A tyrosine on a helix of the target, flanked in the binding site by two arginines and a glutamine, was the landmark of the surface that this nanobody covered. The target was an LLH-family phage holin from Brevibacillus, or possibly one domain of it. All structures and changes in binding described here were predicted, and none was measured.

Target sequence: MVTFLKGKIKKEHALRAVQYAEQAFVHLKGSEKYNEAVKYFVASMTRNKIKVTDEEVKALIESTHREWKDELNKQIK

Starting nanobody, numbered sequentially and not by an antibody scheme: EVQLVESGGGLVQTGDSLRLSCAASGSTSDILFMAWFRQAPGKQRELVARVFDDGDTEYADFAKVRFTISRDTAKQTVYLQMSSLRPEDTAVYYCAVFSSGRLYWGQGTQVTVSS

In silico complex, binder last:
């Protein structure tokens, strides 16, 4: 239960990070947008006292970005 | 839906201080953070500072010493106090609000710092 809720919180904050980076930095290269999303997410985890590894951060941001892109493509279609 | 009204920009001299204000209205109950961005001529828009709903702040490296962001939660107004202004601070400053996964923008206010 706690692990499930913690995973849900991490994913919610990862979505916020991706949404923020995509909207705030439209003109940056994809790698630079990625770095901004990671920066936002890590700061978010620190504020909430949630521990994350570098590998977990990468996995969450990348999977969340893919899901976000897929959802946008459905709506635009 | 959030509407933003900025004020406080202008022409100042090197070394001066200036305070920007931005009032948010509309659906303001879900604001996660309020922020200031700036865009100088020929450059990309960059974050200056943001303040979260719990009062935490984050600053760009160039802003950490000379700028202070603050928020009046009752008025849903964000301020940027800029001190020791330099010509390189010349830019359009944009208020932004991140709410419910969307980033809302003000119209921008010009800050010009002369030598």
């Amino acid at each position: 239960m706690v692990t499930f809720l913690k995973g849900k919180i991490k994913k919610e904050h990862a979505l916020r990070a991706v949404q923020y980076a995509e909207q705030a930095f439209v003109h940056l290269k994809g790698s630079e947008k990625y770095n901004e999303a990671v920066k936002y997410f890590v700061a978010s985890m620190t504020r909430n006292k949630i521990k994350v590894t570098d590998e977990e951060v990468k996995a969450l941001i990348e999977s969340t970005h893919r899901e976000w892109k897929d959802e946008l493509n459905k709506q635009i279609k | 839906e959030v509407q933003l009204v900025e004020s406080g920009g202008g022409l100042v001299q090197t070394g001066d201080s200036l305070r920007l204000s931005c009032a948010a209205s509309g659906s303001t109950s879900d604001i996660l953070f309020m922020a200031w961005f700036r865009q100088a001529p020929g450059k990309q828009r960059e974050l200056v500072a943001r303040v979260f709903d719990d009062g935490d702040t984050e600053y760009a490296d160039f802003a950490k010493v000379r700028f202070t962001i603050s928020r009046d939660t009752a008025k849903q107004t964000v301020y940027l106090q800029m001190s020791s202004l330099r010509p390189e601070d010349t830019a359009v400053y944009y208020c932004a609000v991140f709410s419910s996964g969307r980033l809302y923008w003000g119209q921008g206010t010009q800050v010009t710092v002369s030598s």

That tyrosine, Tyr20, made a hydrogen bond with binder Arg50 and lay against binder Phe33, Phe37 and Phe98. In CDR2, Phe52 and Asp56 rested on target Arg47, which formed a salt bridge with binder Glu58. In CDR3, Gly101 and Leu103 made backbone hydrogen bonds to target Gln23, while framework residues covered target Ala24, Phe25 and Leu28. Each variant was built on and compared with the reference, the best design up to that point, beginning with this one.

Phe98Leu with Gly101Ile was predicted to impair binding severely. Phe98 had lain across target Arg16, Gln19 and Tyr20, and the Gly101 backbone had bonded to target Gln23. The variant could not be placed reliably on the target. A branched side chain may have crowded the loop where glycine had fitted, but the loss of the aromatic ring could also have contributed.

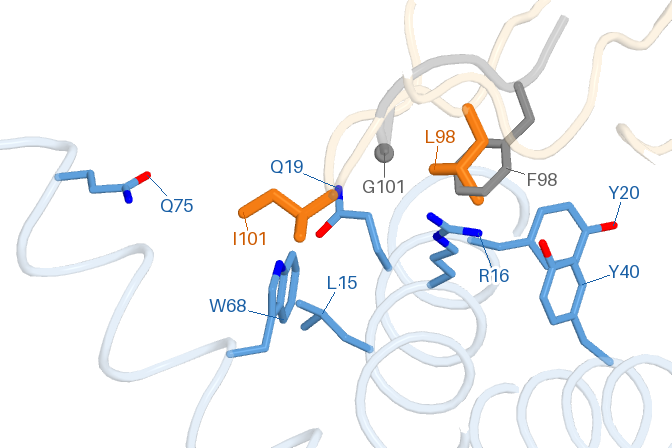
Phe98Leu and Gly101Ile near target Arg16, Gln19 and Tyr20, with old side chains gray, new ones orange and target residues blue. These views use one predicted model apiece and draw its polar contacts as dashes; the text follows the consensus of the predictions, so the two can differ.

With Phe52Asp and Ser100Asn, predicted affinity increased, and both mutations entered the reference. Phe52 had leaned on target Arg47, whereas the aspartate only grazed it; position 100 in CDR3 had no lasting contact in either form. Elsewhere, binder Leu32 gained contact with target Arg16, and binder Phe98 left target Tyr20. A negative charge near an arginine plausibly helped, although neither mutation was tested alone.

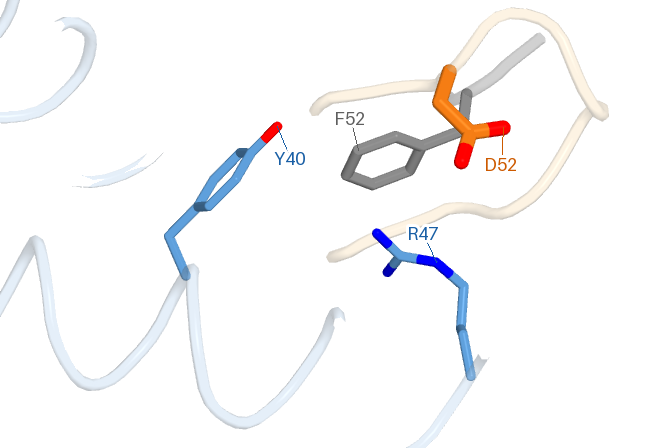
Phe52Asp beside target Tyr40 and Arg47.

Arg50Leu and Phe98Thr made the nanobody far less likely to bind, by the model. Arg50 had hydrogen-bonded to target Tyr20 and lain against both it and Tyr40, while Phe98 had touched target Arg16 and Gln19. No dependable complex emerged. Leucine has no polar group to supply that hydrogen bond, which offered one possible explanation.

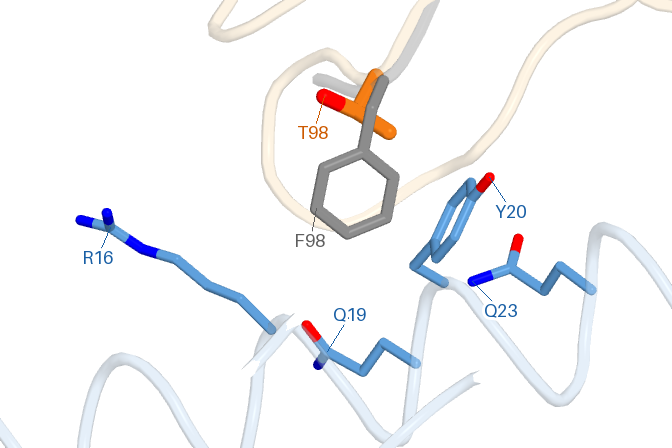
Phe98Thr, overlaid on the earlier design's pose, with target Arg16, Gln19, Tyr20 and Gln23.

The predicted effect of Leu32Tyr with Phe98Asp was negative. In CDR1, tyrosine kept the contact that leucine had made with target Arg16, but Asp98 gave up the phenylalanine's contacts with target Arg16 and Gln19. Either the lost packing or the larger side chain at 32 could have been responsible.

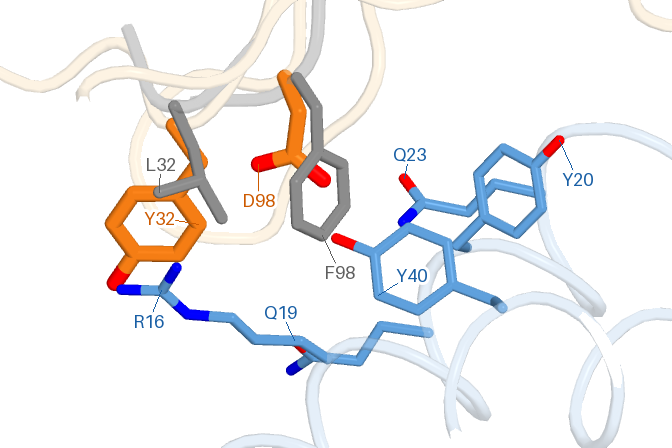
Leu32Tyr and Phe98Asp near target Arg16, Gln19 and Tyr20.

Arg102Tyr and Leu103Gln, both in CDR3, sharply decreased predicted affinity. Arg102 had only brushed target Gln23, whereas Leu103 had bonded to it through the backbone and nestled against it and Ala24. The variant's position on the target was uncertain. A polar glutamine may have suited the small nonpolar patch at Ala24 poorly, though its effect could not be separated from the tyrosine's.

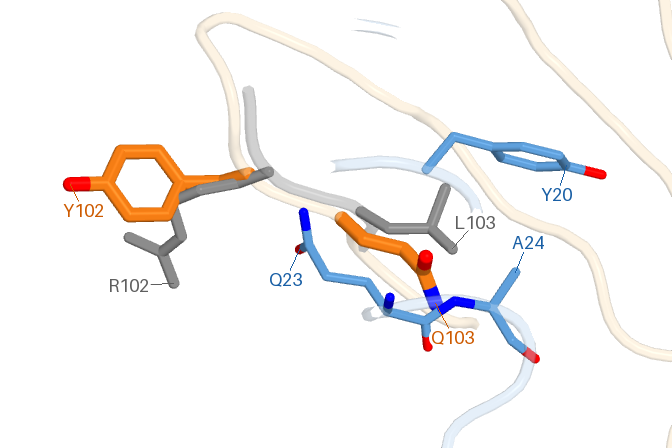
Arg102Tyr and Leu103Gln, overlaid on the earlier design's pose, with target Tyr20, Gln23 and Ala24.

Phe98Met together with Gly101Thr had a strongly negative predicted effect. The reference had used Phe98 against target Arg16 and Gln19 and the Gly101 backbone against target Gln23; the variant found no convincing placement. Methionine kept position 98 hydrophobic, but that was not enough alongside another branched replacement for the glycine.

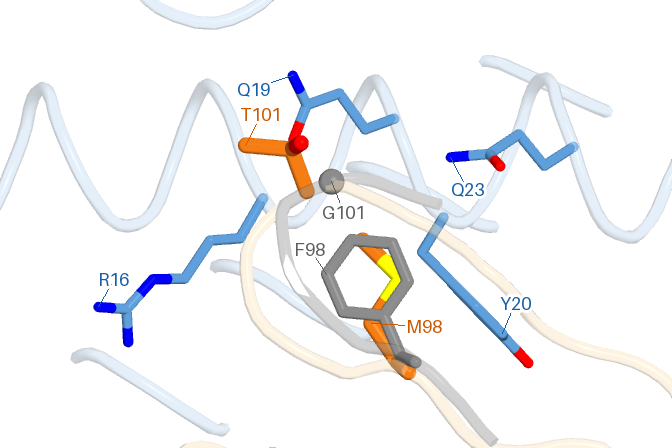
Phe98Met and Gly101Thr with target Arg16, Gln19, Tyr20 and Gln23.

Phe33Glu with Arg102His was predicted to impair binding greatly. Phe33 in CDR1 had sat against target Tyr20 and Tyr40, while Arg102 had been marginal at target Gln23. The model gave no trustworthy arrangement. Putting a carboxylate against two aromatic rings seemed the likelier cause, since shielding a charge from water is costly.

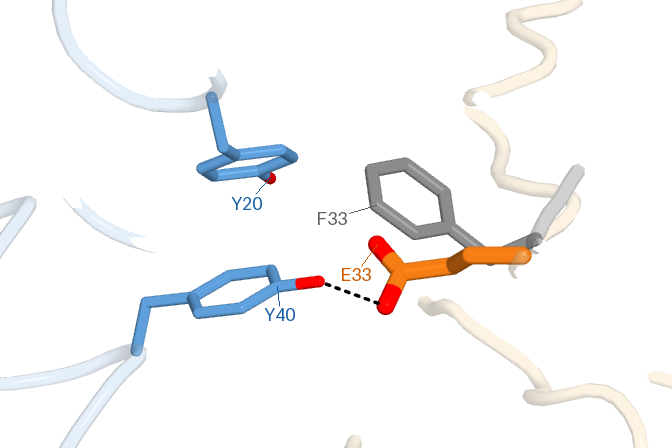
Phe33Glu beside target Tyr20 and Tyr40.

Carrying Gly101Thr and Arg102Gly, the nanobody was much less likely to bind, by the model. Both original residues had been at target Gln23, the glycine through a backbone hydrogen bond, and the new contacts could not be established. Moving glycine one place along evidently did not compensate, perhaps because the loop needed its small size or backbone freedom at 101 itself.

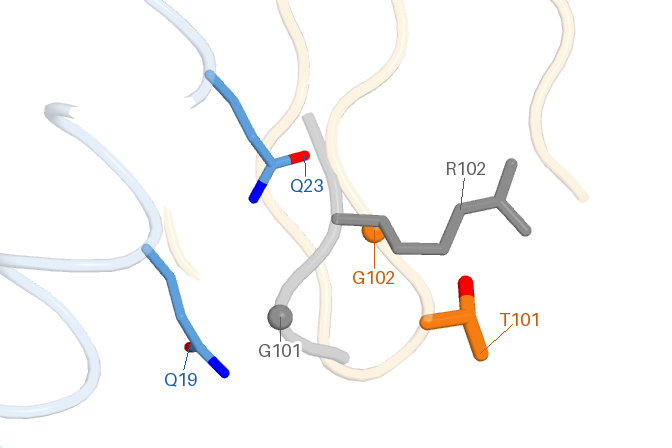
Gly101Thr and Arg102Gly, overlaid on the earlier design's pose, with target Gln19 and Gln23.

Leu32Tyr alone decreased predicted affinity. Leucine had rested against target Arg16, and with tyrosine the complex could not be modelled with confidence. The larger ring may have fitted less comfortably there. This mutation could therefore have accounted for the earlier setback when it was paired with Phe98Asp.

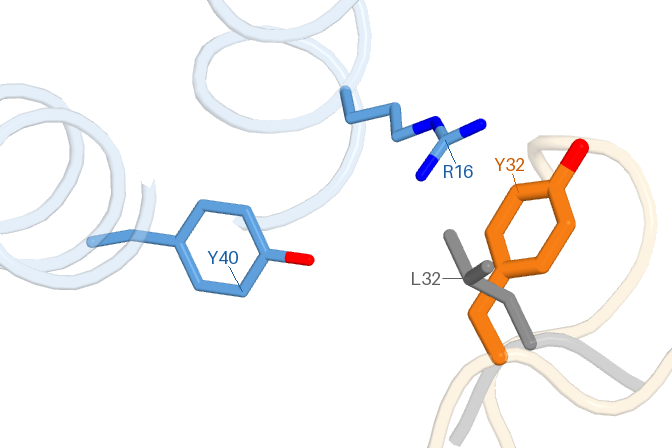
Leu32Tyr with target Arg16 and Tyr40.

Asp56Gly alone was predicted to improve binding, and it was carried into the reference. Asp56 had lain against target Arg47 and formed a salt bridge with it, whereas glycine hardly reached it. The contacts did not explain the gain. Possibly a CDR2 already holding Asp52, Asp53, Asp54 and Glu58 benefited from less internal repulsion, or glycine eased the turn of the loop.

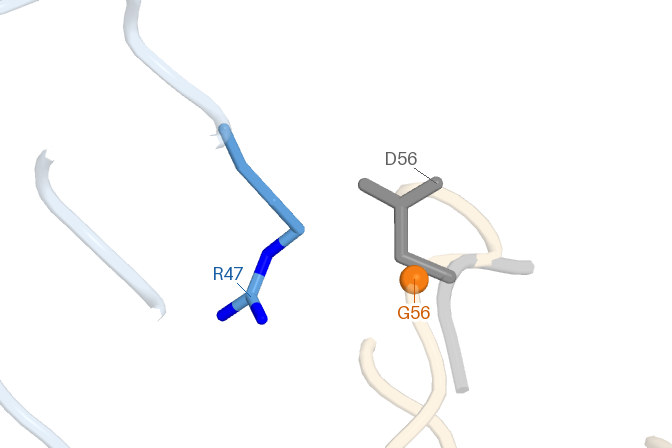
Asp56Gly beside target Arg47.

Arg50Gly combined with Gly101Trp caused a large decrease in predicted affinity. The first removed the side chain that had bonded to target Tyr20 and touched Tyr40; the second put a bulky ring where the backbone had met target Gln23. Either could have explained why no reliable binding geometry was found.

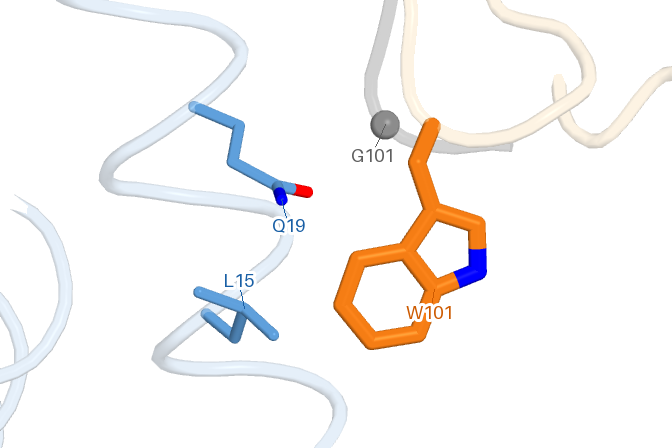
Gly101Trp, overlaid on the earlier design's pose, with target Leu15 and Gln19.

Leu32Tyr, now on the reference containing Gly56, had a negative predicted effect. Tyrosine lay against target Arg16 just as leucine had, and binder Gln44 gained a contact with target His27. Nothing in these contacts accounted for the decline, a reminder that an added contact need not mean better predicted binding.

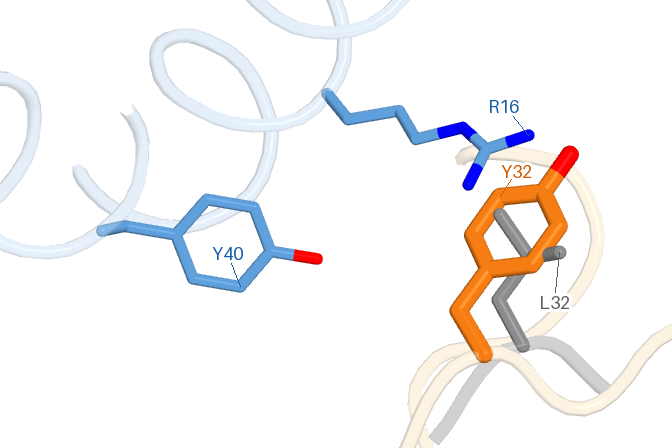
Leu32Tyr near target Arg16 and Tyr40.

Phe98Asp with Leu103Ile made the nanobody more likely to bind, by the model, and this variant became the reference. Asp98 lost the ring's contacts with target Arg16 and Gln19, while Ile103 preserved the backbone bond to target Gln23 and the packing on Gln23 and Ala24. Around them, binder Asp53 gained a salt bridge to target Arg16, binder Asp52 settled against target Arg47, and framework Arg45 hydrogen-bonded to the backbone of target Ala24. Binder Phe33 lost touch with target Tyr40.

A small shift of the nanobody may thus have exchanged packing for polar contacts, though neither mutation could take sole credit. Phe98 had proved dispensable here, which cast more suspicion on its partner mutations in earlier variants.

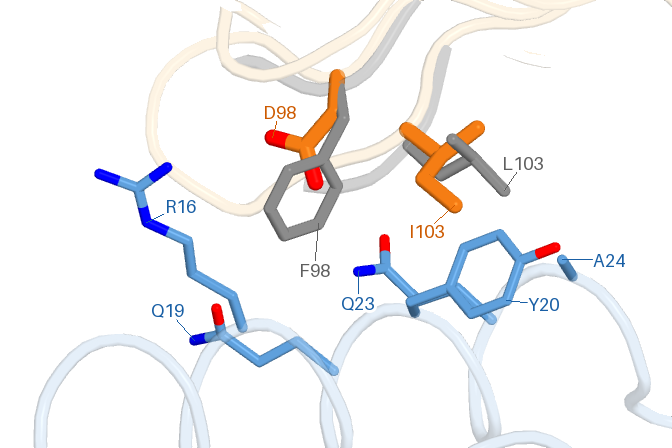
Phe98Asp and Leu103Ile with target Arg16, Gln19, Tyr20, Gln23 and Ala24.

Arg50Met and Ile103Thr were predicted to impair binding heavily. Arg50 had engaged target Tyr20 and Tyr40, despite lying near the like charge of target Arg47, and Ile103 had covered target Gln23 and Ala24. The variant had no well-defined placement. Any relief of repulsion was apparently outweighed by losing the hydrogen bond to Tyr20, by the smaller and more polar residue at 103, or by both.

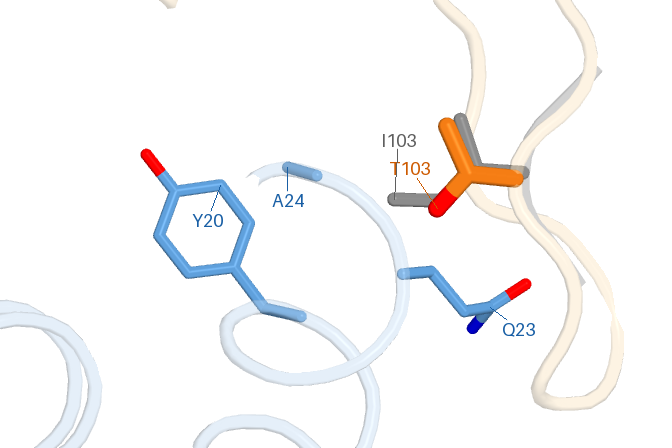
Ile103Thr, overlaid on the earlier design's pose, with target Tyr20, Gln23 and Ala24.

After Leu32Tyr and Phe33Ala, predicted affinity decreased. Position 32 stayed against target Arg16, but alanine did not maintain the contact of Phe33 with target Tyr20, and the bond from binder Arg45 to target Ala24 disappeared. This fitted a need for a large nonpolar side chain at 33, although the tyrosine may have shared the blame.

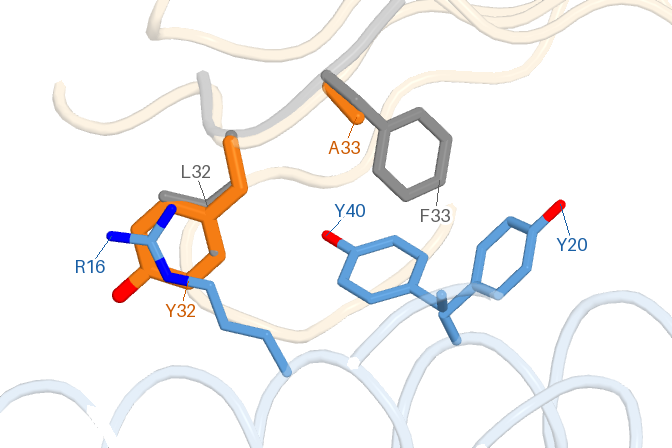
Leu32Tyr and Phe33Ala with target Arg16, Tyr20 and Tyr40.

Ile31Leu with Leu32Tyr left predicted binding about the same, and the reference was retained. Position 31 made no persistent contact before or after, tyrosine took over from leucine at target Arg16, and binder Phe33 regained target Tyr40. The cost of Tyr32 therefore seemed to depend on the surrounding sequence.

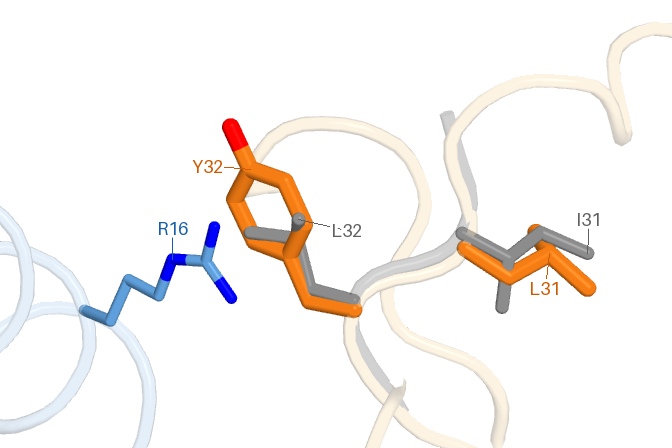
Ile31Leu and Leu32Tyr near target Arg16.

For Leu32Tyr with Asn100Asp, the predicted effect was roughly neutral, and neither was kept. Position 32 still met target Arg16, and position 100 still had no regular partner. Binder Phe33 picked up target Tyr40, while binder Gln44 and Arg45 reached target His27, the latter through a backbone hydrogen bond. These additions brought no clear predicted benefit.

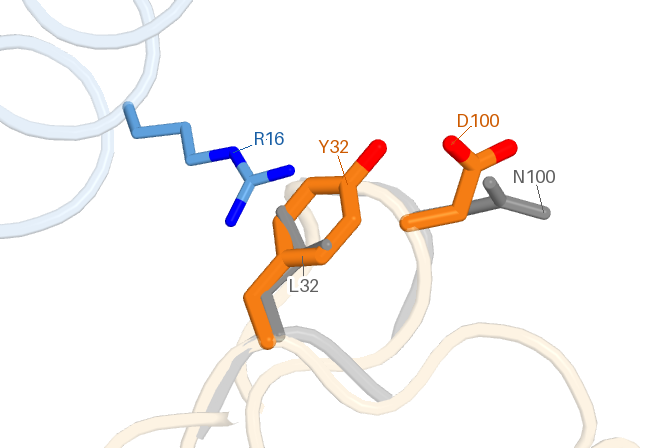
Leu32Tyr and Asn100Asp near target Arg16.

Thr28Ile left predicted affinity essentially unchanged and was not adopted. Neither side chain at this CDR1 position held a contact with the target, so exchanging a hydroxyl for more hydrocarbon probably mattered little to the interface.

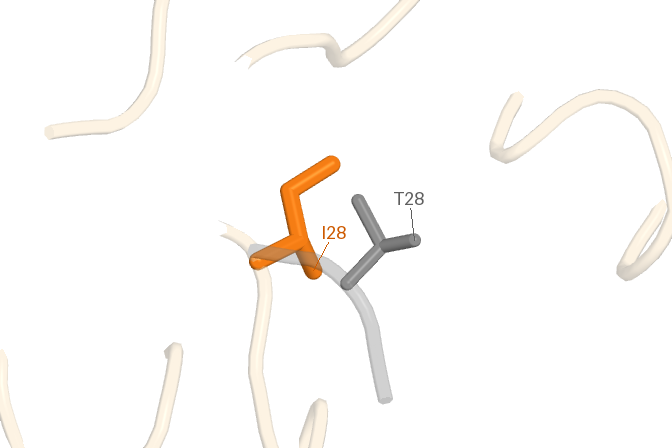
Thr28Ile, with no target residue close enough to be drawn.

The best design overall carried Phe52Asp, Asp56Gly, Phe98Asp, Ser100Asn and Leu103Ile. By the model, it was far more likely to bind than the starting nanobody, and its interface was predicted with confidence.

Final sequence: EVQLVESGGGLVQTGDSLRLSCAASGSTSDILFMAWFRQAPGKQRELVARVDDDGGTEYADFAKVRFTISRDTAKQTVYLQMSSLRPEDTAVYYCAVDSNGRIYWGQGTQVTVSS

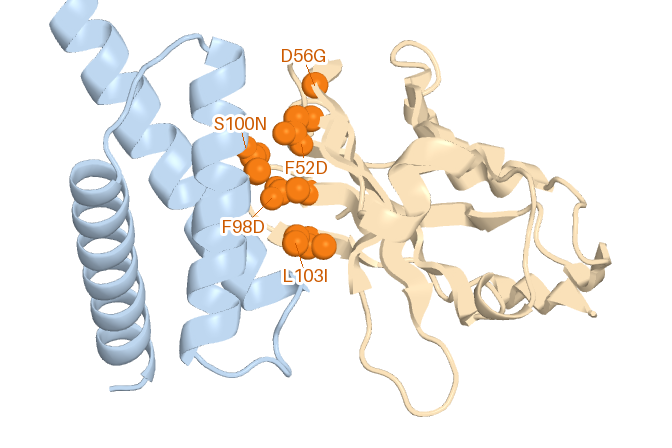
The whole final complex, with the target pale blue, the binder pale orange and side chains that differ from the start as orange spheres.

The predictions favored a binder that held target Tyr20 with an aromatic ring at 33 and a hydrogen-bonding arginine at 50, which also covered target Tyr40. At target Gln23 and Ala24, they favored backbone hydrogen bonds from a glycine at 101 and an aliphatic residue at 103, isoleucine or leucine, supported by framework Phe37, Arg45 and Trp105. The target's arginines were best met by an acidic CDR2: Asp52, Asp54 and Glu58 paired with Arg47, and Asp53 with Arg16, against which binder Leu32 also rested. Placement seemed to matter more than total charge, since glycine was preferred to aspartate at 56.

The changes to avoid, by the model, were replacing binder Phe33, Arg50 or Gly101 and making position 103 polar, although all of that evidence came from paired mutations. Tyrosine at 32 appeared only in variants predicted to be unchanged or worse, while positions 28, 31, 98 and 100 needed no steady contact with the target in the best design.